How do you hold on to a surface made largely of loops and scattered with negative charge? Carboxylates are comfortable in water, and loops can be costly to pin down, so a binder has to supply polar partners while covering the greasy side chains in between. That is the problem posed by this site on a lipoprotein from Vibrionales.

The target sequence, which may be a single domain: MIFTPSSQPVEHGPALCDALKDFLIANKSTFQDKLIPDLSYIDDMAHNVNGIEIQSVNHLAENRYQIEYSYDWELFLGCSDINQSGTGHDHIRFTLDPEGQINMEYLFPDELDTSDEL

The starting design, a helical minibinder of 91 residues: SIYEIMRNLRIIRLIKGKIKYYLWKLYQYQGDDLEFYYDLLKKVQDLYKEALEHYKNVKNEKLKEMYAKSLVRAAKLIAMIEEKIREVKAQ

The predicted pose of the binder on its target:
Amino acid sequence: MIFTPSSQPVEHGPALCDALKDFLIANKSTFQDKLIPDLSYIDDMAHNVNGIEIQSVNHLAENRYQIEYSYDWELFLGCSDINQSGTGHDHIRFTLDPEGQINMEYLFPDELDTSDEL
Amino acid sequence: SIYEIMRNLRIIRLIKGKIKYYLWKLYQYQGDDLEFYYDLLKKVQDLYKEALEHYKNVKNEKLKEMYAKSLVRAAKLIAMIEEKIREVKAQ
């Protein structure tokens, strides 16, 4: 995805973070599924609701930034009317190229096979 | 009892989910910040200790085997994280 800055050349730093955050929020449907882990670490019945919520974007160094985000989950306990809910928190880093390309620093979860664990 | 068996099966599934999550974090992170790897290592070591306590206390042979599998998986993940730490330090 391509971020279009208000000025050229791009001047990296904290001042760009608000614009990057607004852009990422507007485009979160294109990447948010890759940022939500398998929720079985909470419970087998847990599922994400509403994708992710971007909390902040911070400048780290040079063209490198960090997204702090959360993801809400709900679980339904089978034979019970009890619904439980909660929020996971995580972060991911990205680089911003001179052309405005945002490059997330992650491996695609779809390439992970559970058999690779052992 | 059936209650005790179901309780341990829930714990085993939760341990498995956490191992998958920590493995995913290890593969997702492509940086060389040692603090990240040491923090992750601590989390998996704590999970290993938890699984070991359950392994020691459970009497049912099938449940004990399942906890042993959890220990093997956790130990393997610990070794993977330690190898990554060595690779980063060699840079």
């Amino acid at each position: 995805m391509i971020f279009t800055p208000s000025s050229q050349p791009v001047e990296h730093g904290p001042a760009l973070c608000d614009a990057l955050k607004d852009f990422l929020i507007a485009n979160k449907s294109t990447f948010q599924d890759k940022l939500i882990p398998d929720l079985s670490y909470i419970d087998d019945m847990a599922h994400n609701v509403n994708g992710i919520e971007i909390q902040s974007v911070n400048h780290l160094a040079e063209n490198r930034y960090q997204i702090e985000y959360s993801y809400d989950w709900e679980l339904f306990l089978g034979c019970s009317d009890i619904n439980q809910s909660g929020t996971g928190h995580d972060h991911i880093r990205f680089t911003l190229d001179p052309e405005g390309q945002i490059n997330m620093e992650y491996l695609f979860p779809d390439e992970l096979d559970t058999s690779d664990e052992l | 009892s059936i209650y005790e068996i179901m309780r341990n099966l829930r714990i085993i599934r939760l341990i498995k989910g956490k191992i998958k999550y920590y493995l995913w974090k290890l593969y997702q992170y492509q940086g060389d910040d040692l603090e990240f790897y040491y923090d992750l290592l601590k989390k998996v070591q704590d999970l290993y200790k938890e699984a070991l306590e359950h392994y020691k206390n459970v009497k049912n042979e099938k449940l004990k085997e399942m906890y042993a599998k959890s220990l093997v998986r956790a130990a393997k993940l610990i070794a993977m994280i330690e190898e990554k730490i060595r690779e980063v330090k060699a840079q």

All structures and binding changes here are a computational model's predictions, not observations. Each mutant carries one substitution in the binder and is compared with the parent, the best design so far.

## Tyr27→Val

Tyr27, in the binder's first helix, rests against the target's Leu107. What happens with a smaller, branched valine?

Prediction: The substitution is expected to hurt. The model cannot place this mutant reliably, but valine may be too short to reach the leucine.

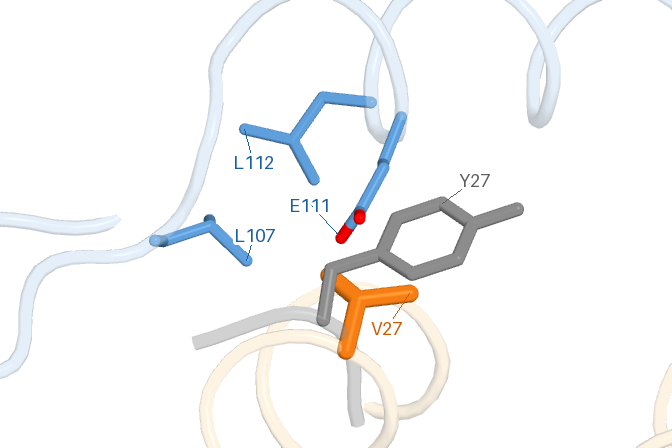
Tyr27→Val, with the old side chain in gray, the new one in orange, and target Leu107, Glu111 and Leu112 in blue. Throughout, dashed lines are the polar contacts of just the one model drawn; the discussion ignores those that don't recur across predictions.

## Ser70→Asn

Ser70, in the binder's third helix, has no consistent contact with the target. Does asparagine make a difference?

Prediction: The predicted effect is strongly positive, and this mutant becomes the parent. Asn70 has no consistent contact either, but others appear. Binder Tyr27 hydrogen-bonds to target Glu111, the backbone of binder Tyr29 to target His91, and binder Lys69 forms a salt bridge with target Asp116. The helices may settle differently, though no direct contact explains the gain.

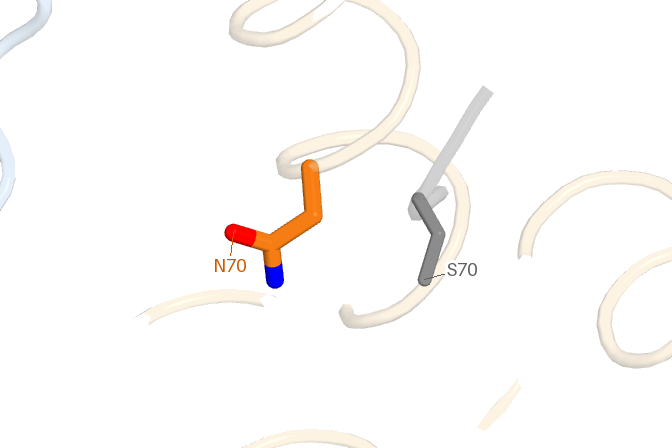
Ser70→Asn, with no target residue near enough to be drawn.

## Arg73→His

Arg73, also in the binder's third helix, hydrogen-bonds to the backbone of target Leu112 and Asp113, lies against Leu112 and Thr114, and pairs with Asp116. How does histidine compare?

Prediction: Histidine is expected to hurt badly, and no reliable complex emerges. A short, mostly neutral ring probably cannot engage this target loop at as many points as arginine does.

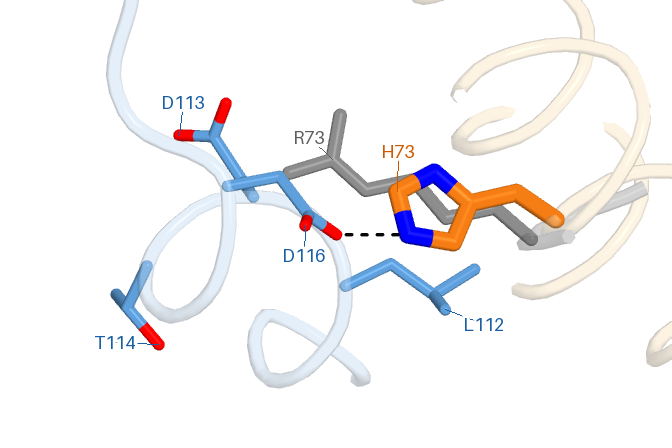
Arg73→His beside target Leu112, Asp113, Thr114 and Asp116.

## Tyr21→Val

The binder's Tyr21 extends from the first helix onto Pro37 and Tyr41 in a target loop. What does valine do here?

Prediction: The predicted effect is strongly negative, with the binder's placement left uncertain. Aromatic rings sit well against proline and other aromatics, and valine likely offers too little surface to cover both partners.

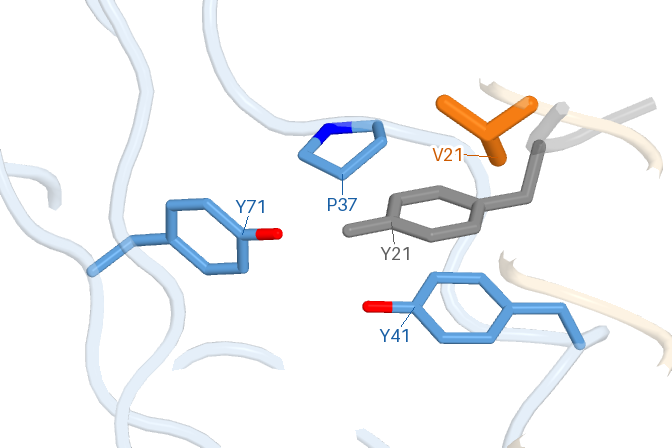
Tyr21→Val with target Pro37, Tyr41 and Tyr71.

## Leu9→Met

Leu9, early in the binder's first helix, only grazes target Leu118. Does the more flexible methionine change anything?

Prediction: The predicted effect is neutral, and the parent keeps leucine. Met9 makes no lasting contact with the target, which suggests that little is at stake in this exchange at the interface's edge.

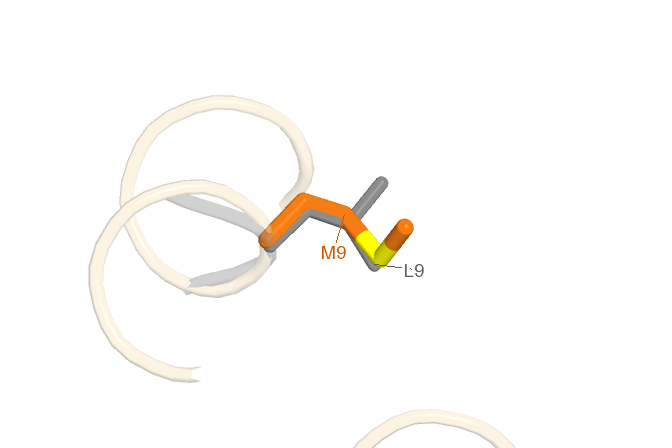
Leu9→Met, with no target residue close enough to show.

## Gly17→Leu

Gly17, midway along the binder's first helix, brushes target Ser40 and Tyr41. What follows from adding a leucine side chain?

Prediction: Leucine is expected to hurt a great deal. The model finds no dependable binding arrangement. Although leucine generally suits helices better than glycine does, the target loop may pass too close to accommodate it.

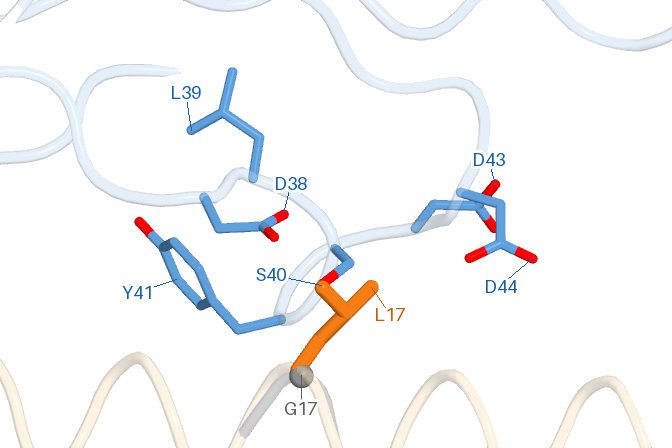
Gly17→Leu laid onto the parent's pose, near target Asp38, Ser40, Tyr41 and Asp44.

## Arg73→Asp

Binder Arg73 contacts target Leu112, Asp113 and Thr114 and forms a salt bridge with Asp116. What if aspartate reverses its charge?

Prediction: The predicted effect is negative. Asp73 has no stable target contact, and binder Arg13, Lys20 and Trp24 lose their packing against target Leu118, Thr114 and Leu35, respectively. Charge repulsion is plausible, but histidine fares worse without being negative, so losing arginine's reach and hydrogen bonds is probably the shared problem.

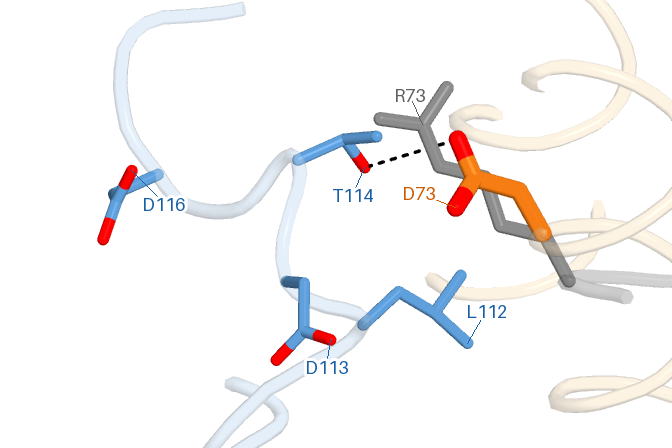
Arg73→Asp with target Leu112, Asp113, Thr114 and Asp116.

## Lys76→Tyr

Lys76, in the binder's third helix, leans on target Leu112. How does an aromatic ring fare in its place?

Prediction: Tyrosine is expected to hurt severely. The modelled complex is too uncertain to show why. A rigid ring may fit poorly where lysine can bend, and the substitution also removes a positive charge near an acidic loop.

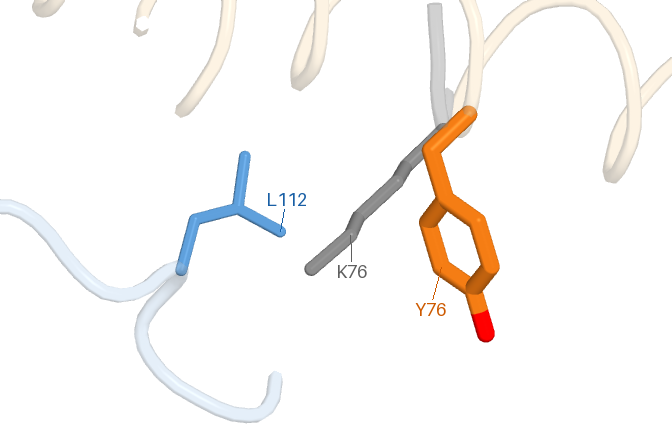
Lys76→Tyr next to target Leu112.

## Tyr21→Glu

The ring of binder Tyr21 covers target Pro37 and Tyr41. What is the effect of a charged glutamate?

Prediction: The computed effect is strongly negative, and the binder has no well-defined position. Glutamate presumably gives up the ring's packing while bringing a carboxylate toward an already acidic surface.

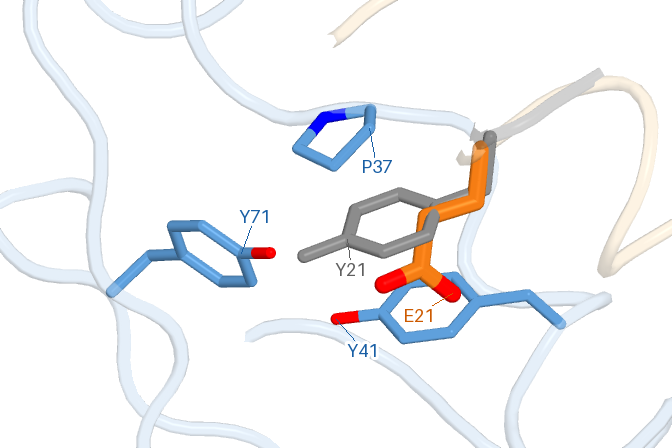
Tyr21→Glu laid onto the parent's pose, with target Pro37, Tyr41 and Tyr71.

## Lys20→Glu

Lys20, in the binder's first helix, touches target Asp38 and Thr114 and forms a salt bridge with the aspartate. What happens when its charge is flipped?

Prediction: This is expected to hurt greatly. No trustworthy structure results, but the likely cause is that an attraction to target Asp38 becomes a repulsion.

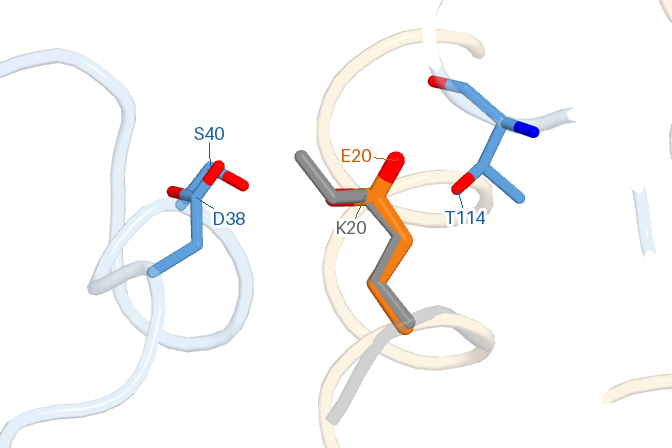
Lys20→Glu laid onto the parent's pose, with target Asp38, Ser40 and Thr114.

## Gly17→Gln

Binder Gly17 makes only glancing contact with target Ser40 and Tyr41. How does a flexible, polar glutamine do?

Prediction: The predicted effect is negative. Gln17 hydrogen-bonds to target Ser40 and lies against both it and Tyr41. However, binder Lys20 and Arg73 stop packing against target Asp38 and Leu112, respectively, and binder Gln28 loses its backbone hydrogen bond to target His91. Together with the leucine result, this suggests that bulk here displaces the binder, so that new local contacts cost more than they return.

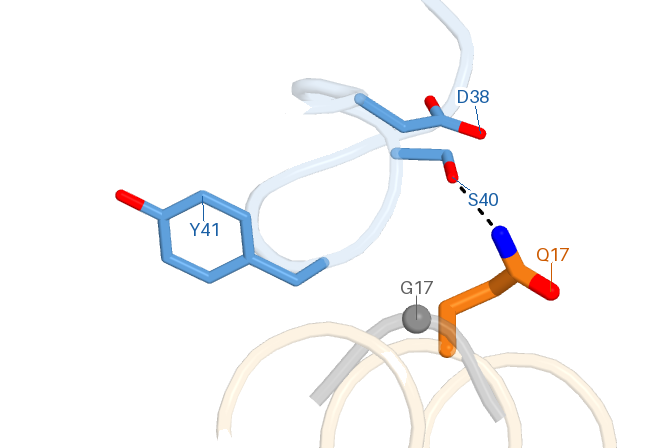
Gln replacing Gly17, beside target Asp38, Ser40 and Tyr41.

## Tyr21→Ser

Binder Tyr21, lying on target Pro37 and Tyr41, has both a ring and a hydroxyl. What happens with serine, a small side chain that also carries a hydroxyl?

Prediction: Serine is expected to hurt badly, and the model cannot settle on a complex. As with valine and glutamate, the missing ring is the simplest explanation.

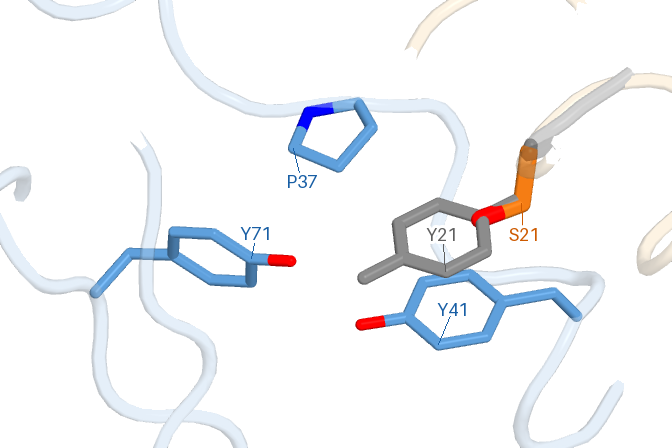
Tyr21→Ser laid onto the parent's pose, with target Pro37, Tyr41 and Tyr71.

## Gln28→Arg

Gln28, near the end of the binder's first helix, makes a backbone hydrogen bond to His91 in a target strand. What does arginine do there?

Prediction: Arginine is expected to help greatly, and this mutant, which retains Asn70, becomes the parent. Arg28 keeps the backbone bond, adds hydrogen bonds to target Tyr69 and to the backbone of target Lys34 and His91, and lies against Asp90. Elsewhere, binder Lys16 gains a salt bridge with target Glu117. Arginine's length and multiple hydrogen-bond donors probably let it tie several parts of the target together.

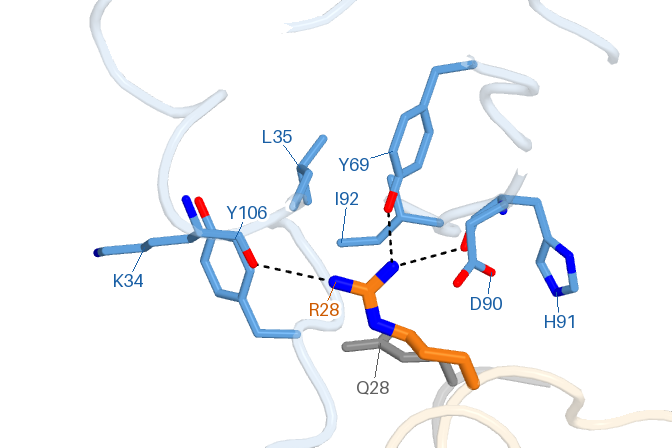
Gln28→Arg among target Lys34, Tyr69, Asp90 and His91.

## Arg28→His

Binder Arg28 now hydrogen-bonds to target Lys34, Tyr69 and His91 and rests on Asp90. How does histidine, another hydrogen-bond donor, compare?

Prediction: The predicted effect is negative. His28 keeps the bonds to target His91 and touches Leu107, while binder Tyr27 gains packing against target Glu111. The links to target Lys34, Tyr69 and Asp90 disappear, probably because histidine is too short to span them.

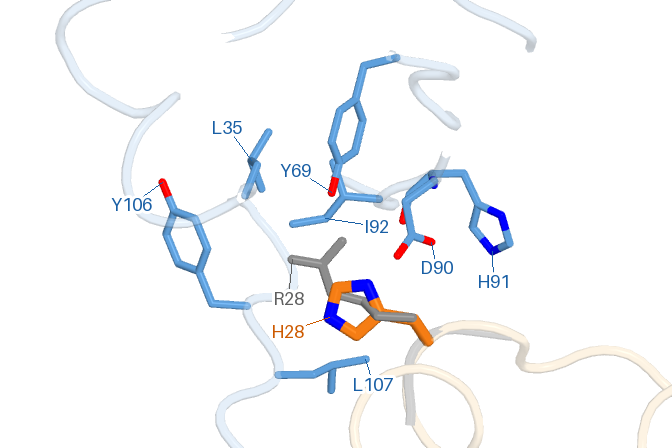
Arg28→His with target Tyr69, Asp90, His91 and Leu107.

## Tyr21→Trp

Binder Tyr21 still sits on target Pro37 and Tyr41. What does a larger aromatic side chain do?

Prediction: Tryptophan is expected to hurt. It reaches both partners, but binder Lys16 and Lys25 lose their salt bridges to target Glu117 and Asp90, and binder Leu23 comes away from target Pro109. The larger ring seems to preserve local packing while shifting the rest of the helix.

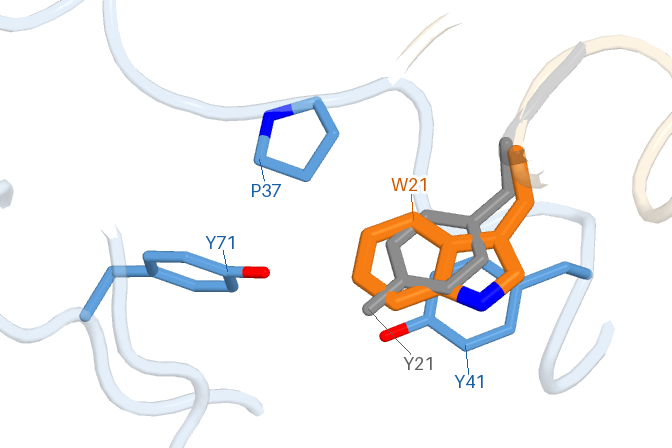
Tyr21→Trp beside target Pro37, Tyr41 and Tyr71.

## Arg28→Met

Binder Arg28 links target Lys34, Tyr69, Asp90 and His91. What happens with methionine, which is also long but is nonpolar?

Prediction: The predicted effect is strongly negative. Met28 trades the hydrogen bonds for packing against target Ile92 and Phe108, and the interface rearranges. Binder Lys16 swaps its salt bridge with target Glu117 for contact with Leu118, and binder Gln30 swaps packing for a backbone hydrogen bond at target Arg93. Binder Trp24 gains target Phe108, while binder Leu23 loses target Pro109. The added greasy contacts apparently cannot replace arginine's polar network.

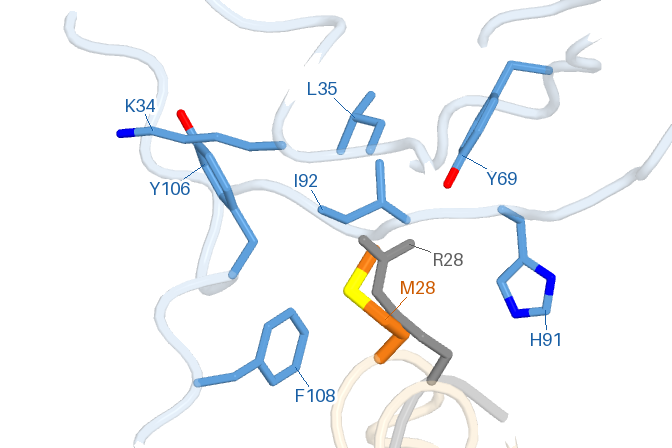
Arg28→Met among target Lys34, Tyr69, His91, Ile92 and Phe108.

## What this target wants

The best design carries Ser70→Asn and Gln28→Arg. It is predicted to bind far better than the start, and its interface is modelled with confidence.

Its sequence: SIYEIMRNLRIIRLIKGKIKYYLWKLYRYQGDDLEFYYDLLKKVQDLYKEALEHYKNVKNEKLKEMYAKNLVRAAKLIAMIEEKIREVKAQ

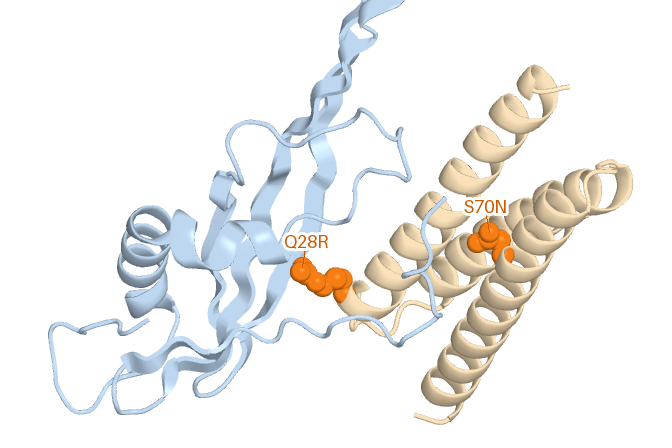
The final complex, with the target in pale blue, the binder in pale orange, and binder Asn70 and Arg28 as orange spheres.

The predictions favor long, positively charged side chains that reach the target's backbone as well as its carboxylates. Binder Arg28 bridges target Lys34, Tyr69 and His91, binder Arg73 holds the target loop from Leu112 to Asp116, and binder Lys20 pairs with target Asp38. Binder Arg10, Arg13, Lys16, Lys25 and Lys69 add modelled salt bridges, though no mutant tests them.

For packing, the predictions favor tyrosine at binder position 21, against target Pro37 and Tyr41, where even tryptophan falls short. They prefer tyrosine to valine at 27, beside target Leu107, and lysine to tyrosine at 76, beside target Leu112. Glycine at binder position 17 appears to leave room for the target's loop, and asparagine at 70 is expected to help indirectly.

The changes to avoid, by these predictions, are acidic residues at binder positions 20, 21 and 73, bulk at 17, and shorter or nonpolar replacements for Arg28 and Arg73. A new contact is expected to help only if it outweighs what the rest of the interface gives up.